# Reading the interface of a minibinder against a bacterial S1 domain

The starting design was an 83-residue helical minibinder that laid its first helix across the strands of its target, the S1 motif domain of 4-hydroxy-3-methylbut-2-enyl diphosphate reductase from Fusobacterium nucleatum. All structures and outcomes here were computed, not measured.

Target sequence: GQIVDCVVTEVLDFGLAVDINTLKGFIHISEVSWKRLDKLSDNYKVGDKIKAVVVSLDEAKRNVKLSIK

Starting binder: SARRERIGRFAAAMVVSSIRDAAREAGLSLREYLQRSAGEAGSEAVRLLYEELIARLDSLGSEDAIAEAVFQIYRRIIRRLNQ

A model of the two together, with the target as the first chain:
């Protein structure tokens, strides 16, 4: 449930890869909007700074699943 | 580039983790979830990825193998669609 600041590192059709300080995060396409989006690259680009909610954290792998809807 | 490839492989692994969680929450096998999700996909690339993954599931014996397959299939699809 924590809100964090992210920087987009890659825009893919199935989601956004981001950095959160020293952690790597991913926002699956289903977690970007309440509605289906046709093309994420129309709305996001590498380098964008966004705020996202932490959905789950894997501390052993240092990976974070996030949501922005 | 090596950095972009690392990010792509990370993303593929996270996609596999996300779809497994979604399938479990829906009470569906991974195959059933992929079949439904392919029919609902808004992106042609995502639909094609899921369809090809469905075709290969029986030959992929580990989560790492599935993640590698996702990475390679998606890269091929994007190259094809951008021709």

On binder helix 1, F10, A11, M14 and V15 gathered around target F26, while S17 and D21 made polar contacts with target K65. Binder V46 and L49 on helix 3 and Y74 on helix 4 met the target loop carrying D13 and F14. The backbone of binder E40 and A41 hydrogen-bonded to target R36. Each variant was built on the current lead, initially this design, and compared with it.

## 1. V46H

V46H, on helix 3, was predicted to impair binding. The valine had rested against target D13 and F14, and with histidine the binder could not be placed reliably. A larger, more polar ring may fit poorly beside that loop, so valine stayed.

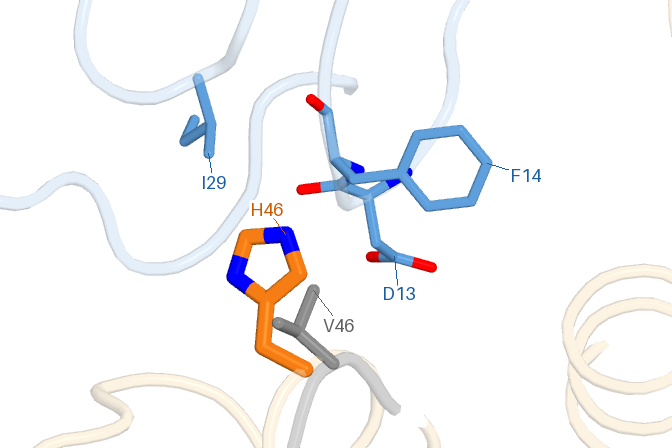
V46H laid onto the earlier design's pose, with the old side chain gray, the new one orange, and target D13, F14 and I29 blue. Here and below, any dashes link polar atoms that lie close in one sampled model; some don't hold up in repeat predictions, and the text doesn't count them.

## 2. M14R

Computed binding went down sharply with M14R on helix 1. The methionine had lain against target F26, N63 and K65, whereas the variant had no dependable pose. Arginine would put a positive charge beside the target's lysine in place of a greasy contact, a plausible reason for the drop.

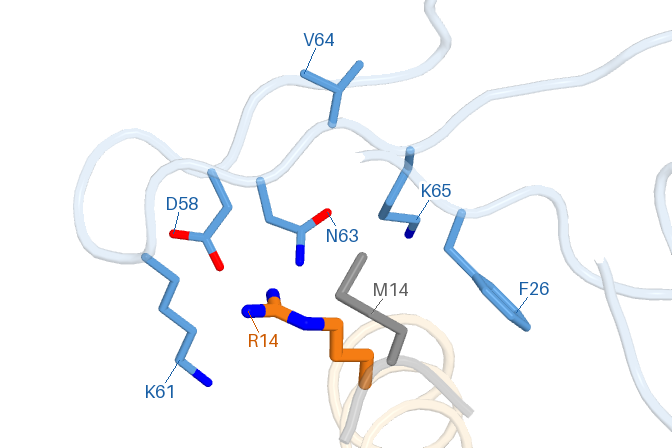
M14R among target residues including F26, N63 and K65.

## 3. I19V

I19V, also on helix 1, left predicted binding about where it was. Isoleucine and valine both only grazed target H28, so trimming one carbon apparently removed little of use. The change was not kept.

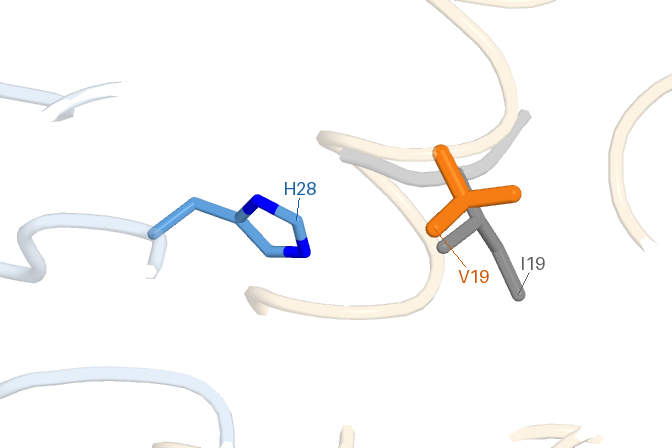
I19V beside target H28.

## 4. Y74R

The helix 4 change Y74R came out behind in the prediction. Tyrosine had packed against target D13 and F14 and hydrogen-bonded to both the side chain and backbone of D13. Arginine can pair with aspartate, but no trustworthy pose emerged, suggesting that opposite charge could not replace the ring and its hydroxyl.

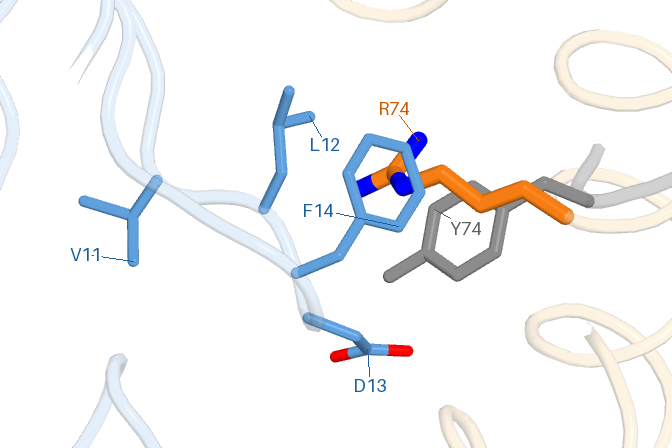
Y74R near target V11, L12, D13 and F14.

## 5. V15F

V15F, on helix 1, was predicted to strengthen binding greatly. Valine had touched target F14 and F26; phenylalanine kept both and reached target H28 as well. Elsewhere, binder Y74 gained packing against target L12. The larger ring probably filled this aromatic patch more completely than a short, branched side chain could. This variant became the current lead.

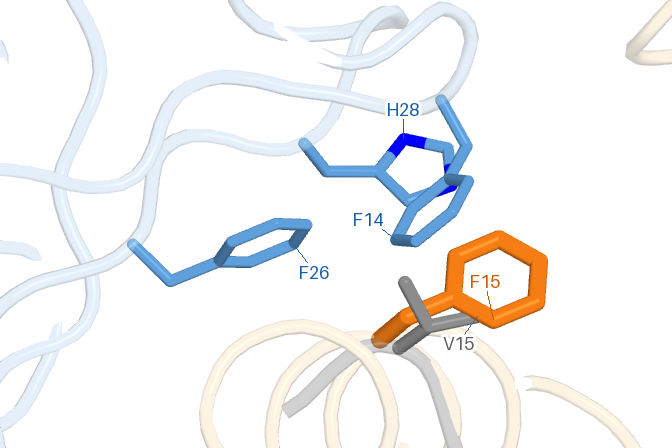
V15F with target F14, F26 and H28.

## 6. I19S

Computed binding went up when I19S was added on helix 1. Where isoleucine had merely brushed target H28, serine formed a hydrogen bond to it, although binder V46 lost its contact with target F14. Since valine had made no difference here in the earlier background, the hydroxyl seems a likelier explanation than smaller size alone. The current lead now carried V15F and I19S.

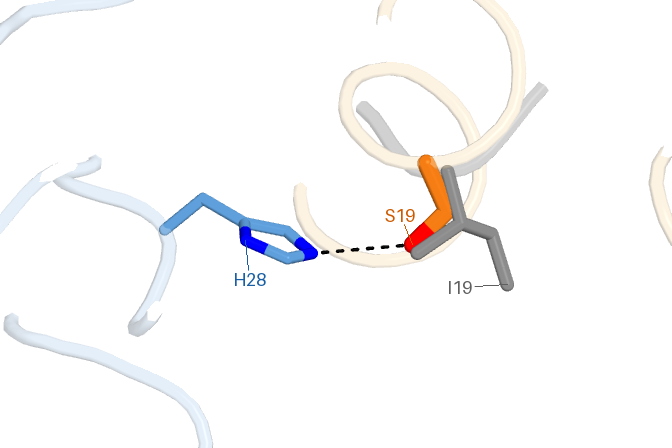
I19S next to target H28.

## 7. F10V

F10V, on helix 1, came out far behind the current lead in the prediction. The phenylalanine had spread over target K24, G25, F26 and N63, while valine managed only a glancing contact with N63. The short side chain presumably left this stretch of strand surface uncovered, despite being hydrophobic too.

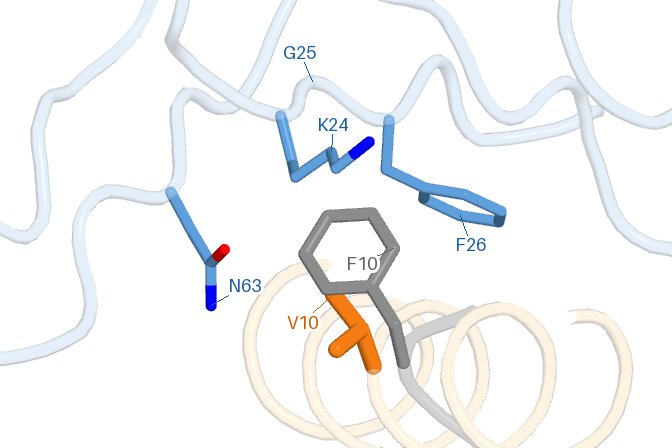
F10V with target K24, G25, F26 and N63.

## 8. M14Y

The helix 1 change M14Y was predicted to weaken binding severely. Tyrosine retained methionine's contacts with target F26, N63 and K65 and added V64, so the contacts alone do not explain the loss. Taken with M14R, it hints that the site prefers a flexible, nonpolar chain to a larger one with a polar end.

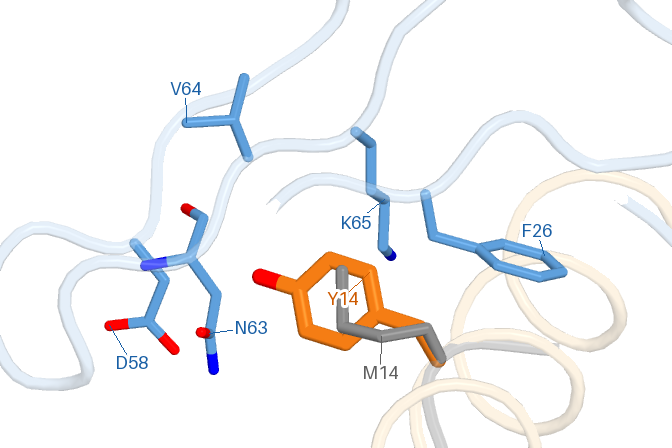
M14Y among target residues including F26, N63, V64 and K65.

## 9. E40G

E40G, on helix 2, finished about level in the prediction. The backbone hydrogen bond to target R36 gave way to a marginal contact. That bond apparently contributed little, and with no gain from glycine the current lead kept its glutamate.

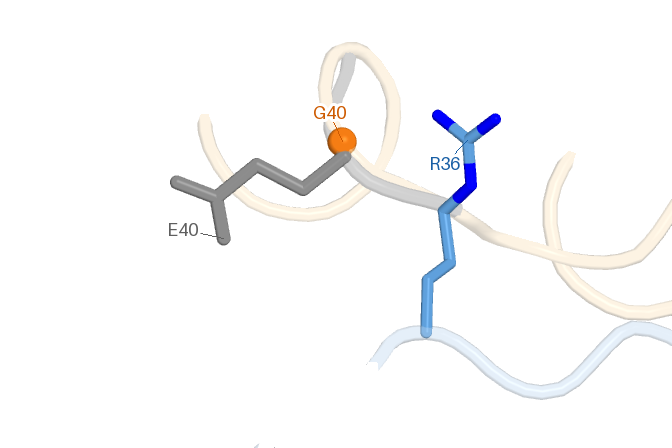
E40G beside target R36.

## 10. V70Y

With V70Y on helix 4, computed binding fell steeply. Valine had been just within reach of target F14, and the tyrosine variant gave no reliable bound arrangement. There may have been too little room for a ring, even though the original contact was light.

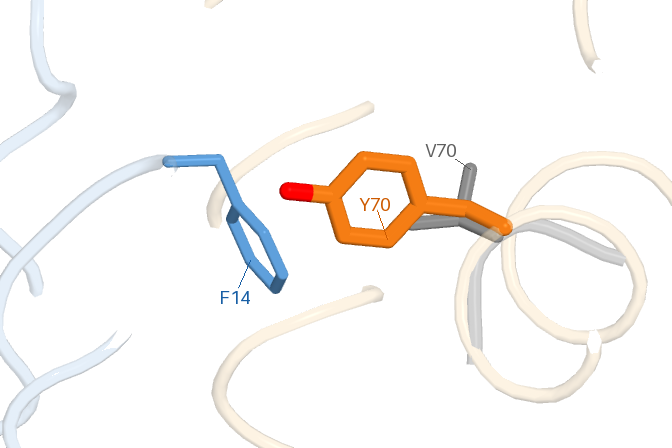
V70Y laid onto the earlier design's pose, near target F14.

## 11. Y74I

Y74I, on helix 4, was predicted to impair binding heavily. Isoleucine still touched target F14, but tyrosine's packing against target L12 and D13 was gone, along with its hydrogen bonds to D13. Hydrophobic contact alone seemed insufficient for a loop that also offers a carboxylate and polar backbone.

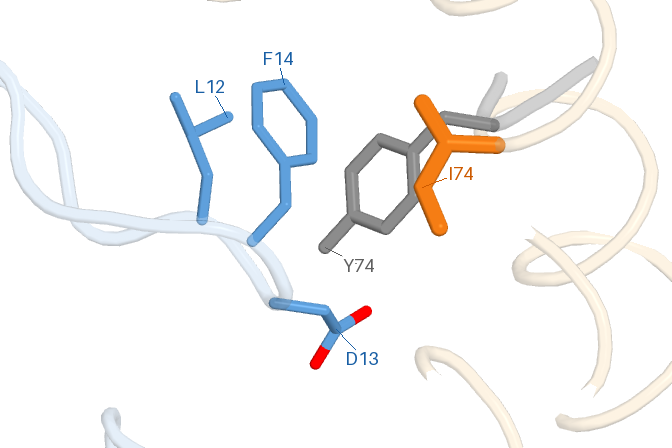
Y74I with target L12, D13 and F14.

## 12. Y74V

At the same position, Y74V came out far behind in the prediction. Like isoleucine, valine held on to target F14 and lost L12 and D13. Together with the arginine variant, this suggests that the site depended on tyrosine's combination of reach, flat packing surface and a hydroxyl at the tip.

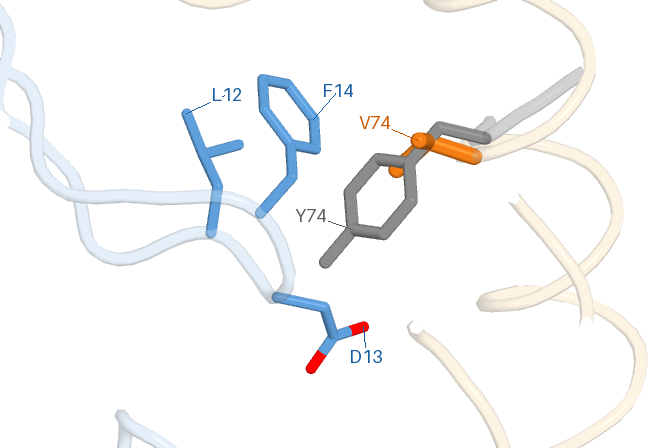
Y74V with target L12, D13 and F14.

## 13. G42E

Computed binding hardly moved with G42E, in the loop after helix 2. Glycine had skimmed target R36, L37 and D38, whereas glutamate packed against R36 and formed a salt bridge with it. An ion pair between loops may only just repay the cost of shedding water and fixing flexible side chains. The change was not carried forward.

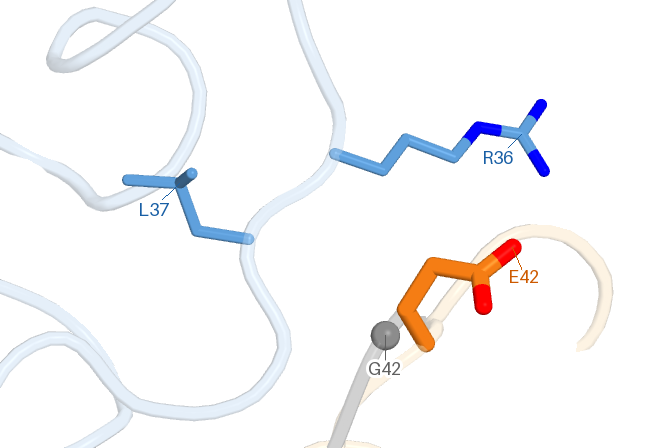
G42E near target R36 and L37.

## 14. L49E

L49E, on helix 3, was predicted to weaken binding by a wide margin. Leucine had sat against target F14, and with glutamate the binder's placement became uncertain. The likely problem was a charged group where the target presents a nonpolar ring.

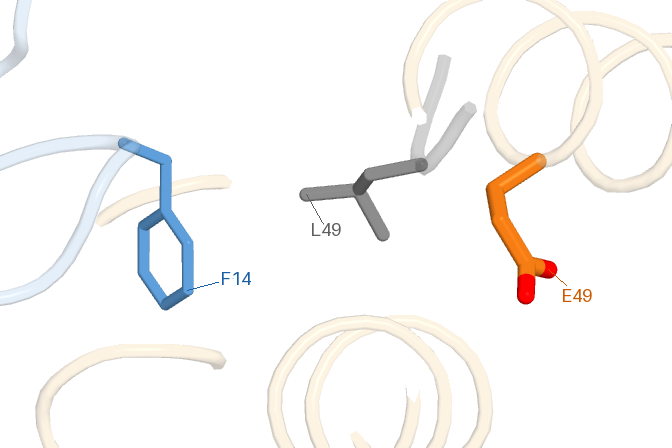
L49E laid onto the earlier design's pose, beside target F14.

## 15. A41S

The loop change A41S made no appreciable difference to predicted binding. In the current lead, alanine made only faint contact with target R36, and serine did the same. Binder S43 gained a hydrogen bond to the backbone of target D38, while binder F10 lost its packing against target F26. These shifts may have offset each other, and alanine stayed.

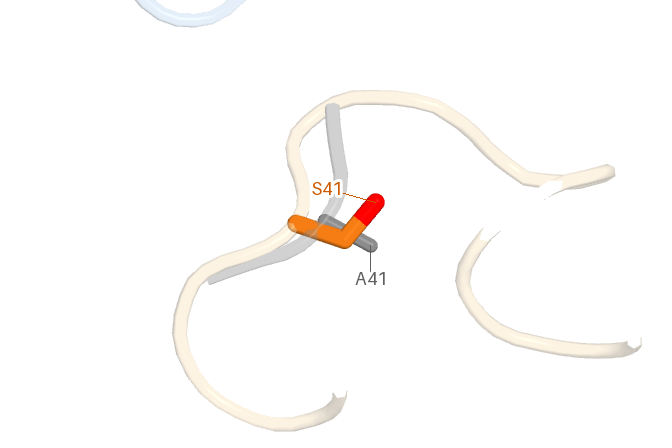
A41S, with no target residue close enough to be drawn.

## 16. V70L

Computed binding went down with V70L on helix 4. Leucine packed against target F14, which valine had scarcely reached, but binder F10 lost contact with target F26. That same loss accompanied A41S without a net penalty, so it is an incomplete explanation. Both leucine and tyrosine added bulk at position 70, which may have disturbed the fit around target F14.

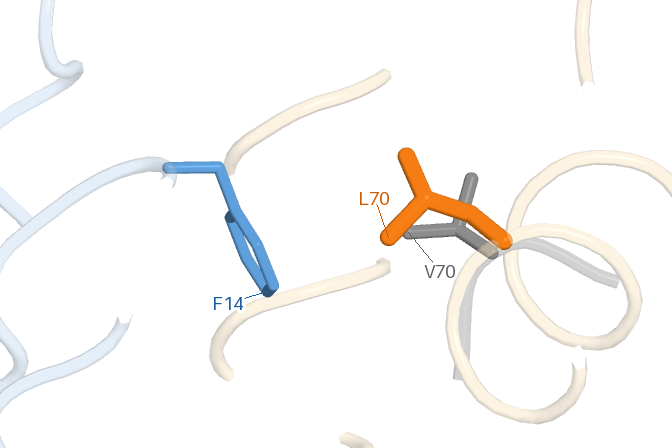
V70L next to target F14.

## 17. R4I

R4I, near the start of helix 1, was predicted to impair binding greatly. In the current lead, arginine lay against target E10 and formed a salt bridge with it; the isoleucine variant could not be positioned with confidence. Losing the charge and reach probably removed an anchor for this end of the helix.

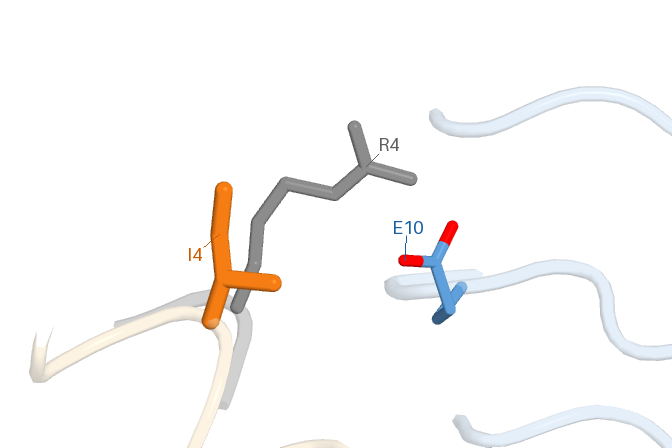
R4I laid onto the earlier design's pose, near target E10.

## The best design and what the target wants

The best design carried V15F and I19S. It came out far ahead of the start in the prediction, with a confidently modelled interface.

Final binder: SARRERIGRFAAAMFVSSSRDAAREAGLSLREYLQRSAGEAGSEAVRLLYEELIARLDSLGSEDAIAEAVFQIYRRIIRRLNQ

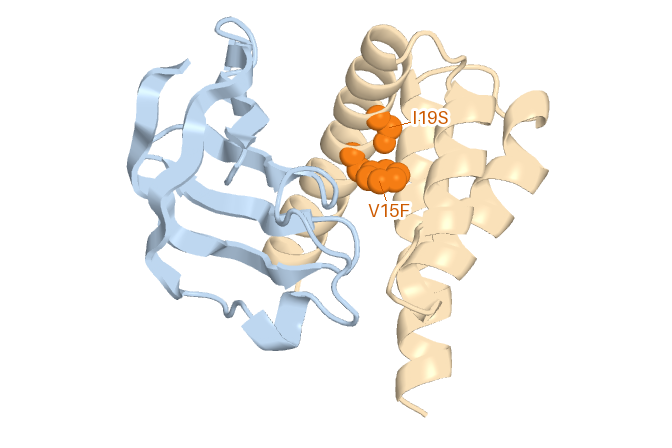
The whole final complex, with the target pale blue, the binder pale orange, and the side chains changed by V15F and I19S as orange spheres.

The predictions favor a binder that covers target F14, F26 and H28 with well-fitted nonpolar side chains. On the binder, that means phenylalanine at 15 to span the patch, phenylalanine at 10 to cover the neighboring strand surface, methionine at 14 against target F26, and leucine at 49 against target F14.

Around that core, they favor specific polar partners: binder Y74 for target D13, binder S19 for target H28, and binder R4 for target E10. Binder S17 and D21 also engaged target K65, although no variant tested them.

The changes to avoid, according to these predictions, are charge at binder positions 14 and 49, extra bulk at 14, 46 and 70, a short side chain at 10, and loss of the tyrosine at 74 or the arginine at 4. Binder positions 40 to 42 tolerated the changes tried but offered no computed gain, even with a new salt bridge to target R36.